Nanobody designs against an iron-sulfur cluster assembly accessory protein

The target is an iron-sulfur cluster assembly accessory protein from Nitrososphaerota.

Target sequence: MESFRITLTERAARKIKEYLASEGEGLALRVFIAGQGCCGYKYGMALDDEALEGDVVIHNNGVKIVVDKYSAQVLDNSEIDYIEDERGSGFTVKNPNEQSTCSCGGHHHALE

Starting nanobody, numbered sequentially along the chain: EVQLVESGGGLVQAGGSLRLSCVASGIPEISGNMAWYRQPPGNERDWVATIIETKTFYADSVKGRFTVSRDNAKNTLYLQMNSLEPEDTATYYCWDIKYLIWGQGTLVTVSS

Predicted structure:
């Protein structure tokens, strides 16, 4: 990956650093595609102690981030934010590489 | 054509065990990055576990009870489920990031 980028907002970075501090030194944030929903990808995030062969490793906003080679192909230029609102808190991923054509209400086989 | 087919589901008593299989066909080998999801009746599909090459990650609700493994020679992903509880009742799906495909699902019912 010649120019792979993934960005943490200040809120996301602060929250991740809290988790990293409680788990020990040397850990990174592993970000991966865990599945594909009707209107986009499903994302996973975990703490990981070591990159695998072929992983992309980057540093952003004070956090070491590792991404596997398959996920990296679809996560380029994504932004990770942490949101707290009226009912819930959690990380969100804004991914410009998602095909934003949502067809949850349509019939795929109906176009045949 | 690439297909994923889950099998091994069924009815089991609480405390019991099942091993699910996810067989890939139409490709020479499965990707190093695959996941298991489950959909409880009337609910959304929930992440269960992910394998990335040699690393495995689990949802907190299944950690210590479920184990993911892979047999590359058979193009098969496994989910060993132990100490099953009624809340584990769901249709279980496997997912492959390289081909962005889901299996058809296999139903697991855990009775008390």
């Amino acid at each position: 990956m010649e120019s792979f980028r993934i960005t943490l907002t200040e809120r996301a970075a602060r929250k991740i650093k809290e988790y990293l501090a409680s788990e020990g030194e040397g850990l990174a944030l592993r970000v991966f595609i865990a599945g594909q929903g009707c209107c986009g990808y499903k994302y996973g995030m975990a703490l990981d102690d070591e990159a695998l062969e072929g992983d992309v490793v980057i540093h952003n906003n004070g956090v070491k981030i590792v991404v596997d080679k398959y996920s990296a192909q679809v996560l380029d230029n994504s932004e990770i934010d942490y949101i707290e609102d009226e009912r819930g808190s959690g990380f969100t991923v804004k991914n410009p590489n998602e095909q934003s054509t949502c067809s949850c209400g349509g019939h795929h086989h109906a176009l045949e | 054509e690439v297909q994923l087919v889950e099998s091994g589901g069924g009815l089991v008593q609480a405390g019991g065990s099942l091993r699910l299989s996810c067989v890939a066909s139409g490709i020479p080998e499965i990707s190093g990055n695959m996941a298991w999801y489950r959909q409880p009746p009337g609910n959304e599909r929930d992440w269960v576990a992910t394998i990335i090459e040699t690393k495995t990650f689990y949802a907190d609700s299944v950690k210590g009870r479920f184990t993911v493994s892979r047999d590359n020679a058979k193009n098969t992903l496994y989910l060993q489920m132990n100490s099953l509880e009624p809340e584990d009742t769901a249709t279980y799906y496997c997912w492959d990031i390289k081909y962005l495909i889901w299996g058809q699902g296999t139903l697991v019912t855990v009775s008390s």

Every structure and effect on binding here comes from computation, not experiment.

Swapping the binder's lysine 55 to glutamate and isoleucine 97 to aspartate seems, by prediction, very unfavorable to binding. In the starting baseline, Lys55 in CDR2 forms salt bridges with target Asp48 and Asp49, and Ile97 in CDR3 rests against target Ile33, Tyr70 and Ser71. The variant has no reliable placement. Acids could be repelled at the first site and costly to bury at the second.

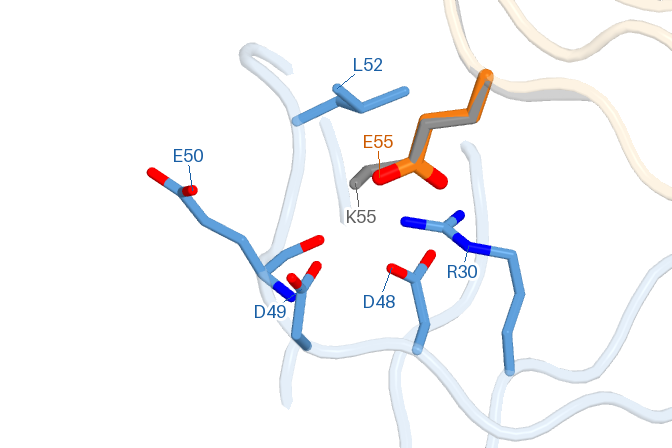
Lysine 55 to glutamate near target Asp48, Asp49 and Glu50, with the old side chain gray, the new one orange and target residues blue. Here and below, any dashes link polar atoms that lie close in one sampled model; a bond that most other predictions lack is treated as absent in the text.

Predicted binding after isoleucine 52 to tyrosine and isoleucine 97 to valine is reduced. Binder Ile52 lies against target Phe32 and Asp68, and the new binding mode is uncertain. Tyrosine may crowd that spot, or the shorter valine may underfill its own.

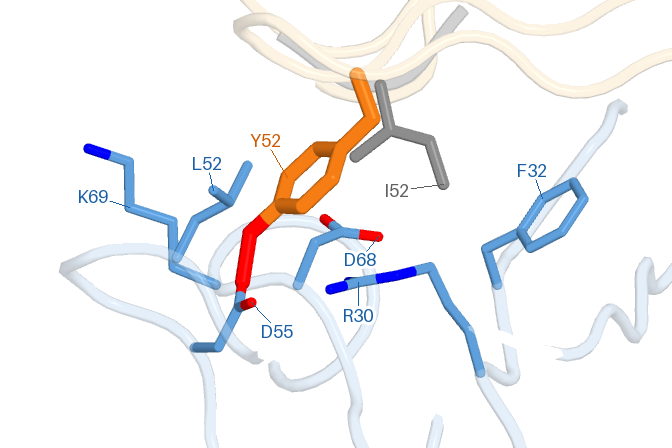
Isoleucine 52 to tyrosine near target Phe32 and Asp68.

The computed affinity conferred by asparagine 33 to methionine roughly equals the baseline's. This CDR1 position trades a hydrogen bond to target Asp68 for nonpolar contact with Phe32 and Ile33, while still touching Tyr70. The gains and losses may cancel, and the swap is not kept.

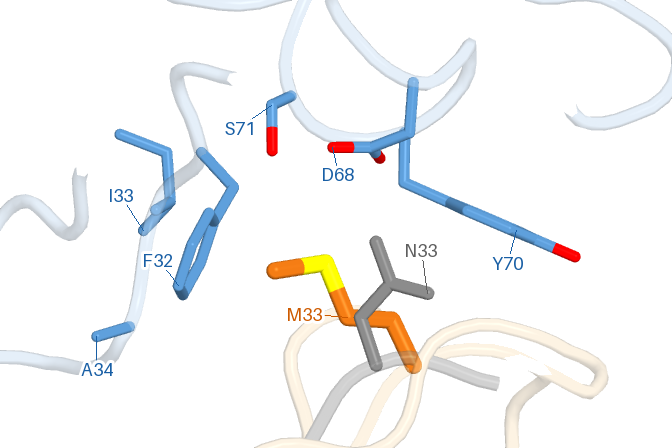
Asparagine 33 to methionine near target Phe32, Ile33, Asp68 and Tyr70.

For phenylalanine 57 to methionine with isoleucine 97 to leucine, the prediction is that binding is up. Position 57 in CDR2 leaves target Arg30 and Ala46 for Phe32, whose ring plausibly suits a flexible, nonpolar chain. Leu97 keeps target Ile33 and Tyr70 but loses Ser71, and binder Glu53 gains a hydrogen bond to target Tyr70. Neither swap can be credited alone, and both enter the baseline.

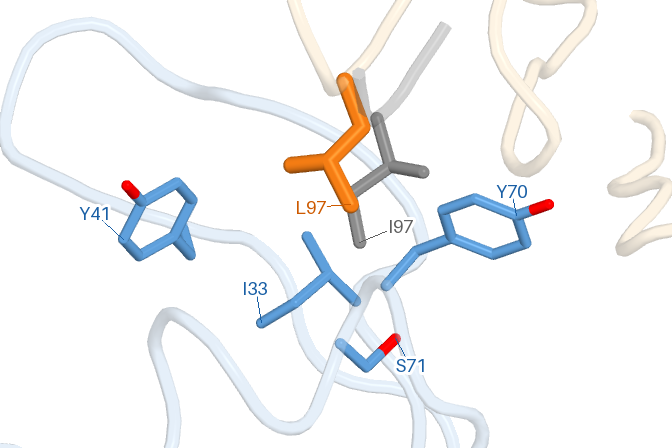
Isoleucine 97 to leucine near target Ile33, Tyr70 and Ser71.

Modelled engagement of the target by the glycine 32 to isoleucine variant wanes sharply. Gly32 in CDR1 only grazes target Tyr70, and the variant finds no dependable position. The loop may need glycine's small size or backbone freedom.

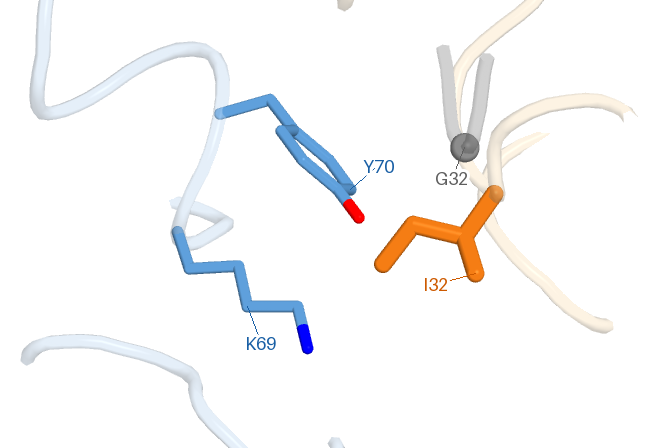
Glycine 32 to isoleucine near target Lys69 and Tyr70.

Swapping threonine 50 to isoleucine and tryptophan 95 to asparagine is expected to leave a much weaker binder. Thr50 in CDR2 touches target Phe32, while Trp95 in CDR3 covers the target strand from Ile33 to Gln36 and hydrogen-bonds to Gln36. No credible complex emerges. Losing the broad ring is a likely cause, though Ile50 may contribute.

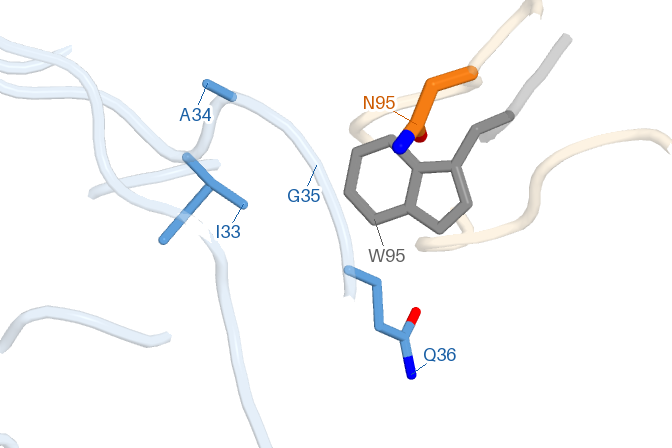
Tryptophan 95 to asparagine beside target Ile33 through Gln36.

Glutamate 53 to proline, placed in the baseline, seems favorable to predicted binding. This CDR2 position gives up its hydrogen bond to target Tyr70 and meets Leu52 instead. The binder shifts, so that its Asn33 regains a hydrogen bond to target Asp68, and its framework residues Tyr37 and Trp47 reach the Gln36 backbone and Lys42, respectively. Proline may help by stiffening the loop and removing a charge near an acidic surface. This design becomes the baseline.

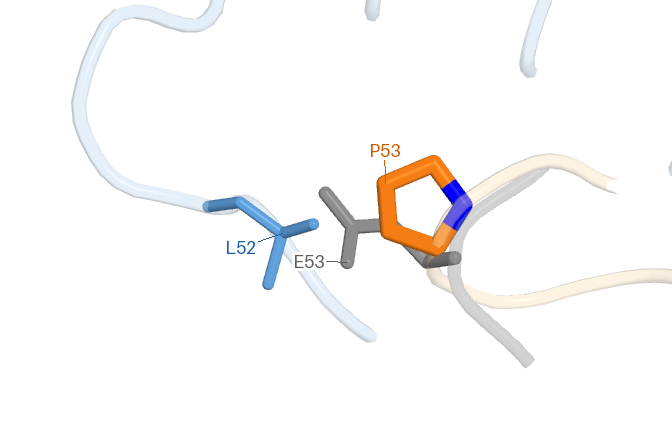
Glutamate 53 to proline beside target Leu52.

Computed binding after threonine 54 to leucine and leucine 97 to tryptophan is greatly reduced. Thr54 in CDR2 hydrogen-bonds to target Asp48 and touches Glu50 and Leu52, while Leu97 sits against target Ile33 and Tyr70. The new arrangement is unresolved, but leucine cannot supply that hydrogen bond and tryptophan may be too large.

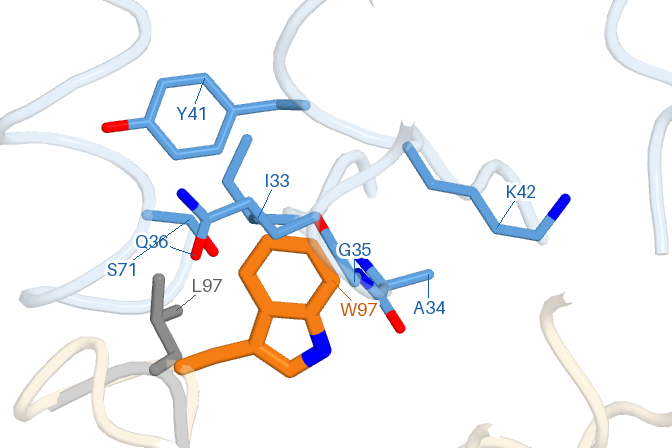
Leucine 97 to tryptophan near target Ile33, Tyr41 and Ser71.

The predicted affinity conferred by serine 31 to leucine and asparagine 33 to isoleucine trails the baseline's by far. Position 31 makes no lasting contact either way. Binder Asn33 now hydrogen-bonds to target Asp68, Ser71 and the Ile33 backbone, whereas isoleucine merely leans on Phe32 and Asp68. This network probably matters more than the bond that methionine replaced in the earlier pose.

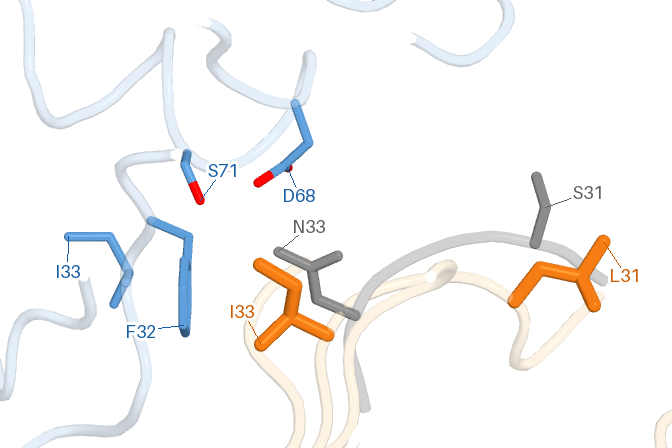
Asparagine 33 to isoleucine and serine 31 to leucine, with target Phe32, Ile33, Asp68 and Ser71.

For threonine 54 to glycine, the computed call is that binding is far down. The hydrogen bond to target Asp48 disappears, leaving only a slight brush with Leu52. Binder Asn33 and Tyr37 also lose their bonds to the target backbone, suggesting that threonine helps seat the wider interface.

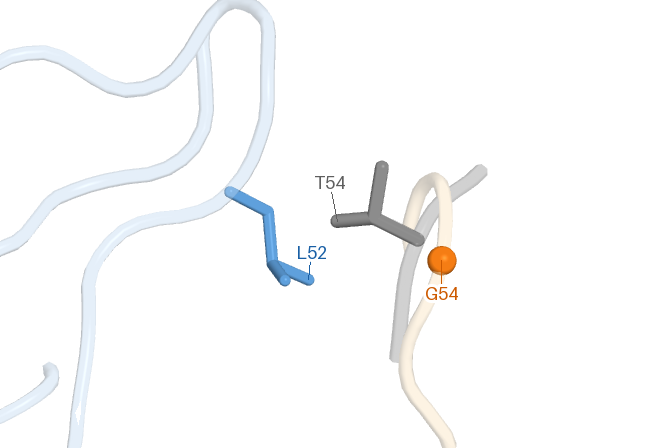
Threonine 54 to glycine beside target Leu52.

Predicted engagement by the alanine 35 to isoleucine variant falls steeply. Binder Ala35 makes only glancing contact with target Ala34, and the variant cannot be placed with confidence. There may be no room for a branched side chain against this strand.

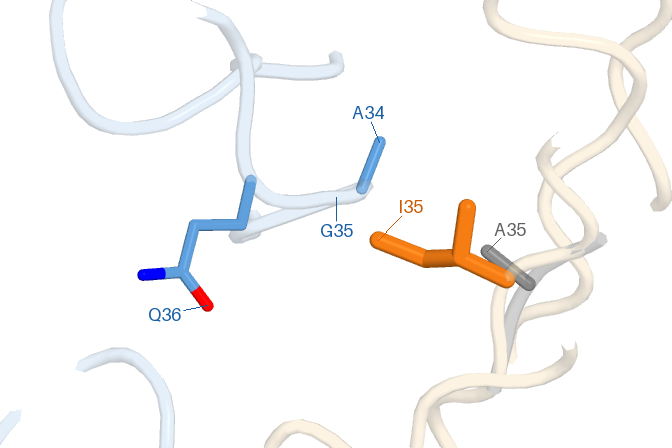
Alanine 35 to isoleucine facing target Ala34, Gly35 and Gln36.

Swapping proline 53 to histidine and lysine 55 to arginine is predicted to weaken the binder greatly. Pro53 touches target Leu52, while Lys55 lies along target Ala46 and Asp48 and hydrogen-bonds to the Leu47 backbone. The resulting pose is doubtful. Arginine retains the charge, so its shape or the loss of proline may be responsible.

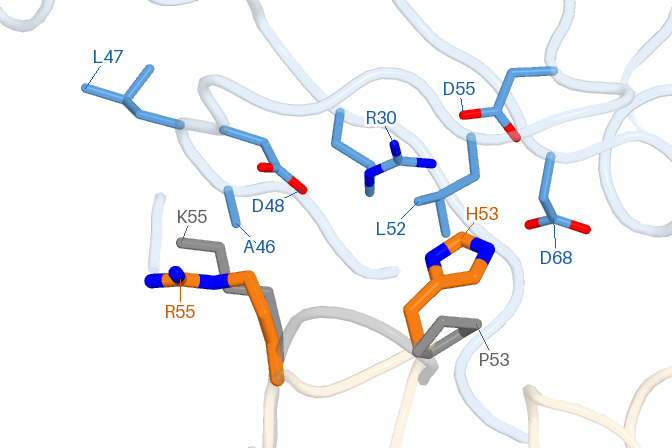
Lysine 55 to arginine and proline 53 to histidine near target Leu47, Asp48 and Leu52.

Serine 31 to aspartate with proline 53 to tyrosine appears strongly unfavorable to modelled binding. Asp31 gains a hydrogen bond to target Tyr70, and Tyr53 extends beyond target Leu52 to Asp68 and Lys69. However, the binder moves, breaking Asn33's bond to target Asp68 and Trp47's contact with target Lys42. The new contacts apparently do not make up for that displacement.

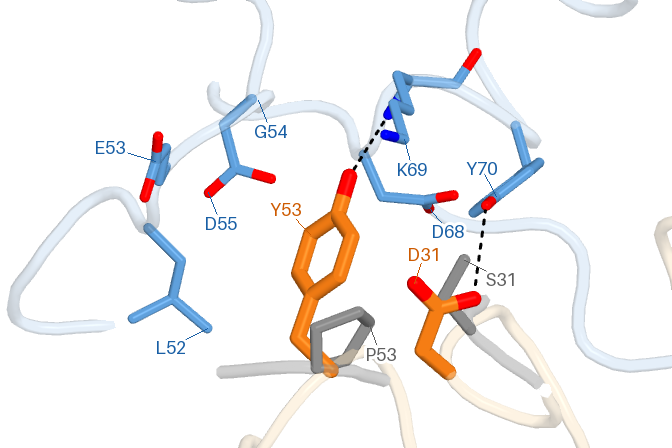
Proline 53 to tyrosine and serine 31 to aspartate near target Leu52, Asp68, Lys69 and Tyr70.

Expected binding after tryptophan 95 to serine and lysine 98 to isoleucine is much reduced, with no trustworthy pose. Serine is too small to cover target Ile33 through Gln36, echoing the design with asparagine here. Replacing Lys98, which lies against target Tyr70, may add to the loss.

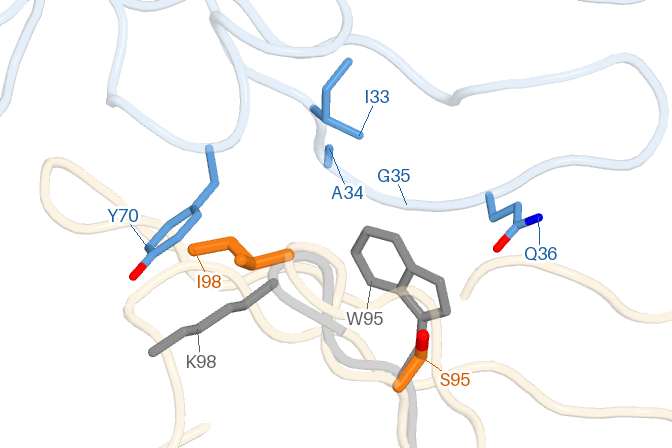
Tryptophan 95 to serine and lysine 98 to isoleucine near target Ile33 through Gln36 and Tyr70.

The modelled affinity conferred by threonine 54 to alanine falls far short of the baseline's, and the placement is unreliable. Like glycine, alanine lacks a hydroxyl for target Asp48, so extra backbone flexibility is unlikely to be the whole explanation for the glycine result.

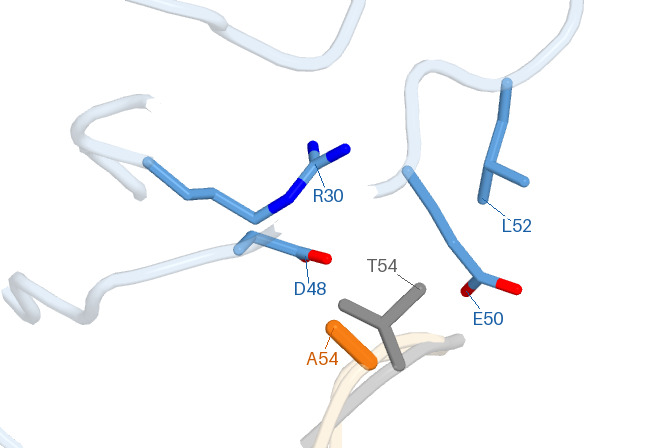
Threonine 54 to alanine near target Asp48, Glu50 and Leu52.

For asparagine 33 to leucine with threonine 54 to lysine, predicted binding is sharply down, and no clear binding mode forms. Both swaps remove short polar groups that bond to target aspartates, Asp68 and Asp48 respectively. Lysine offers a complementary charge but may be too long to stand in for threonine.

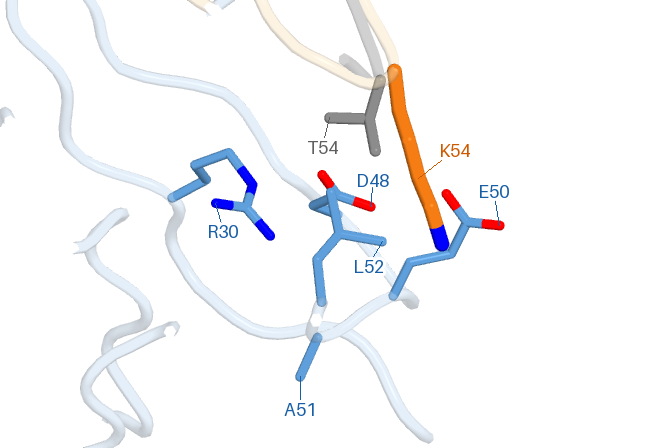
Threonine 54 to lysine near target Asp48, Glu50 and Leu52.

Computed engagement by the variant with threonine 50 to lysine and isoleucine 52 to phenylalanine drops heavily. In the baseline, Thr50 hydrogen-bonds to the backbone of target Ala34, and Ile52 nestles against target Phe32. The variant's position is uncertain, and either larger side chain could crowd this strand.

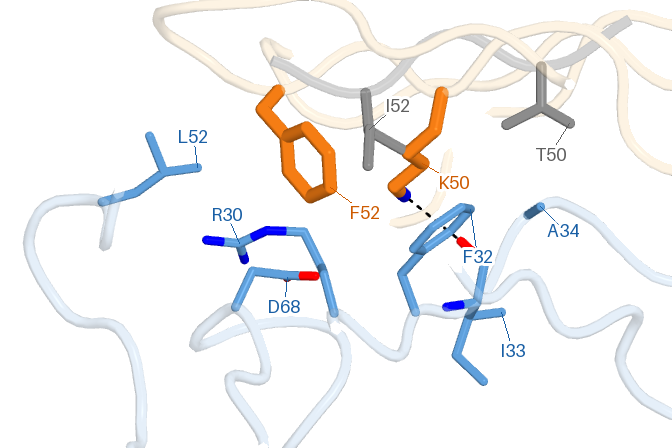
Isoleucine 52 to phenylalanine and threonine 50 to lysine near target Phe32 and Ala34.

Swapping proline 28 to serine and serine 31 to alanine is expected to leave a stronger binder. Neither CDR1 position touches the target consistently before or after, so contacts do not explain the gain. Both swaps are kept.

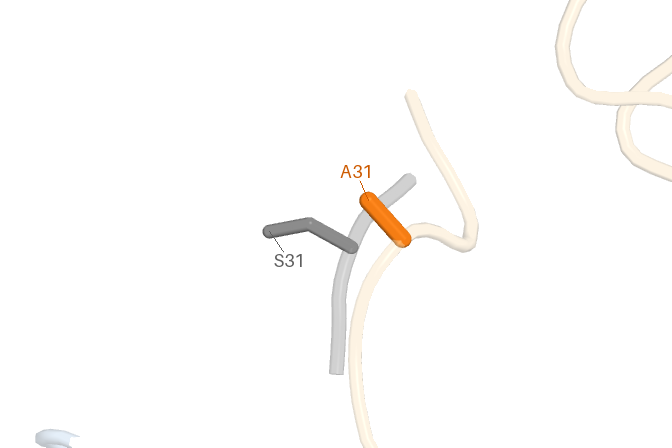
Serine 31 to alanine, with no target residue close enough to draw.

That design is the best overall, with a confidently modelled interface and much better predicted binding than the start. It carries Ser28, Ala31, Pro53, Met57 and Leu97.

Final sequence: EVQLVESGGGLVQAGGSLRLSCVASGISEIAGNMAWYRQPPGNERDWVATIIPTKTMYADSVKGRFTVSRDNAKNTLYLQMNSLEPEDTATYYCWDLKYLIWGQGTLVTVSS

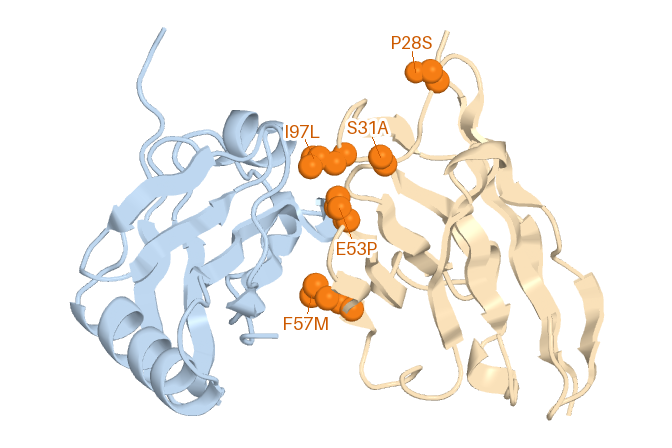
The final complex, with the target pale blue, the binder pale orange and side chains that differ from the start as orange spheres.

The predictions favor a binder that fits closely along the target strand from Phe32 to Gln36. On the binder, that means a broad ring at Trp95, framework support from Tyr37 and Trp47, and medium-sized nonpolar side chains, with Ile52 and Met57 against target Phe32 and Leu97 against target Ile33 and Tyr70. Short polar residues supply hydrogen bonds: Asn33 to target Asp68, Ser71 and the Ile33 backbone, Thr50 to the Ala34 backbone, and Thr54 to Asp48. Proline is favored at 53, beside target Leu52, while binder Lys55 and Lys98 reach the target's Leu47 backbone and Tyr70, respectively.

Single swaps argue most directly against bulk at binder positions 32 and 35 and against trimming Thr54. Paired swaps suggest, less certainly, avoiding acids at 55 and 97, aromatic rings at 52, 53 and 97, larger residues at 50, small ones at 95, and nonpolar replacements for Asn33 in the final pose.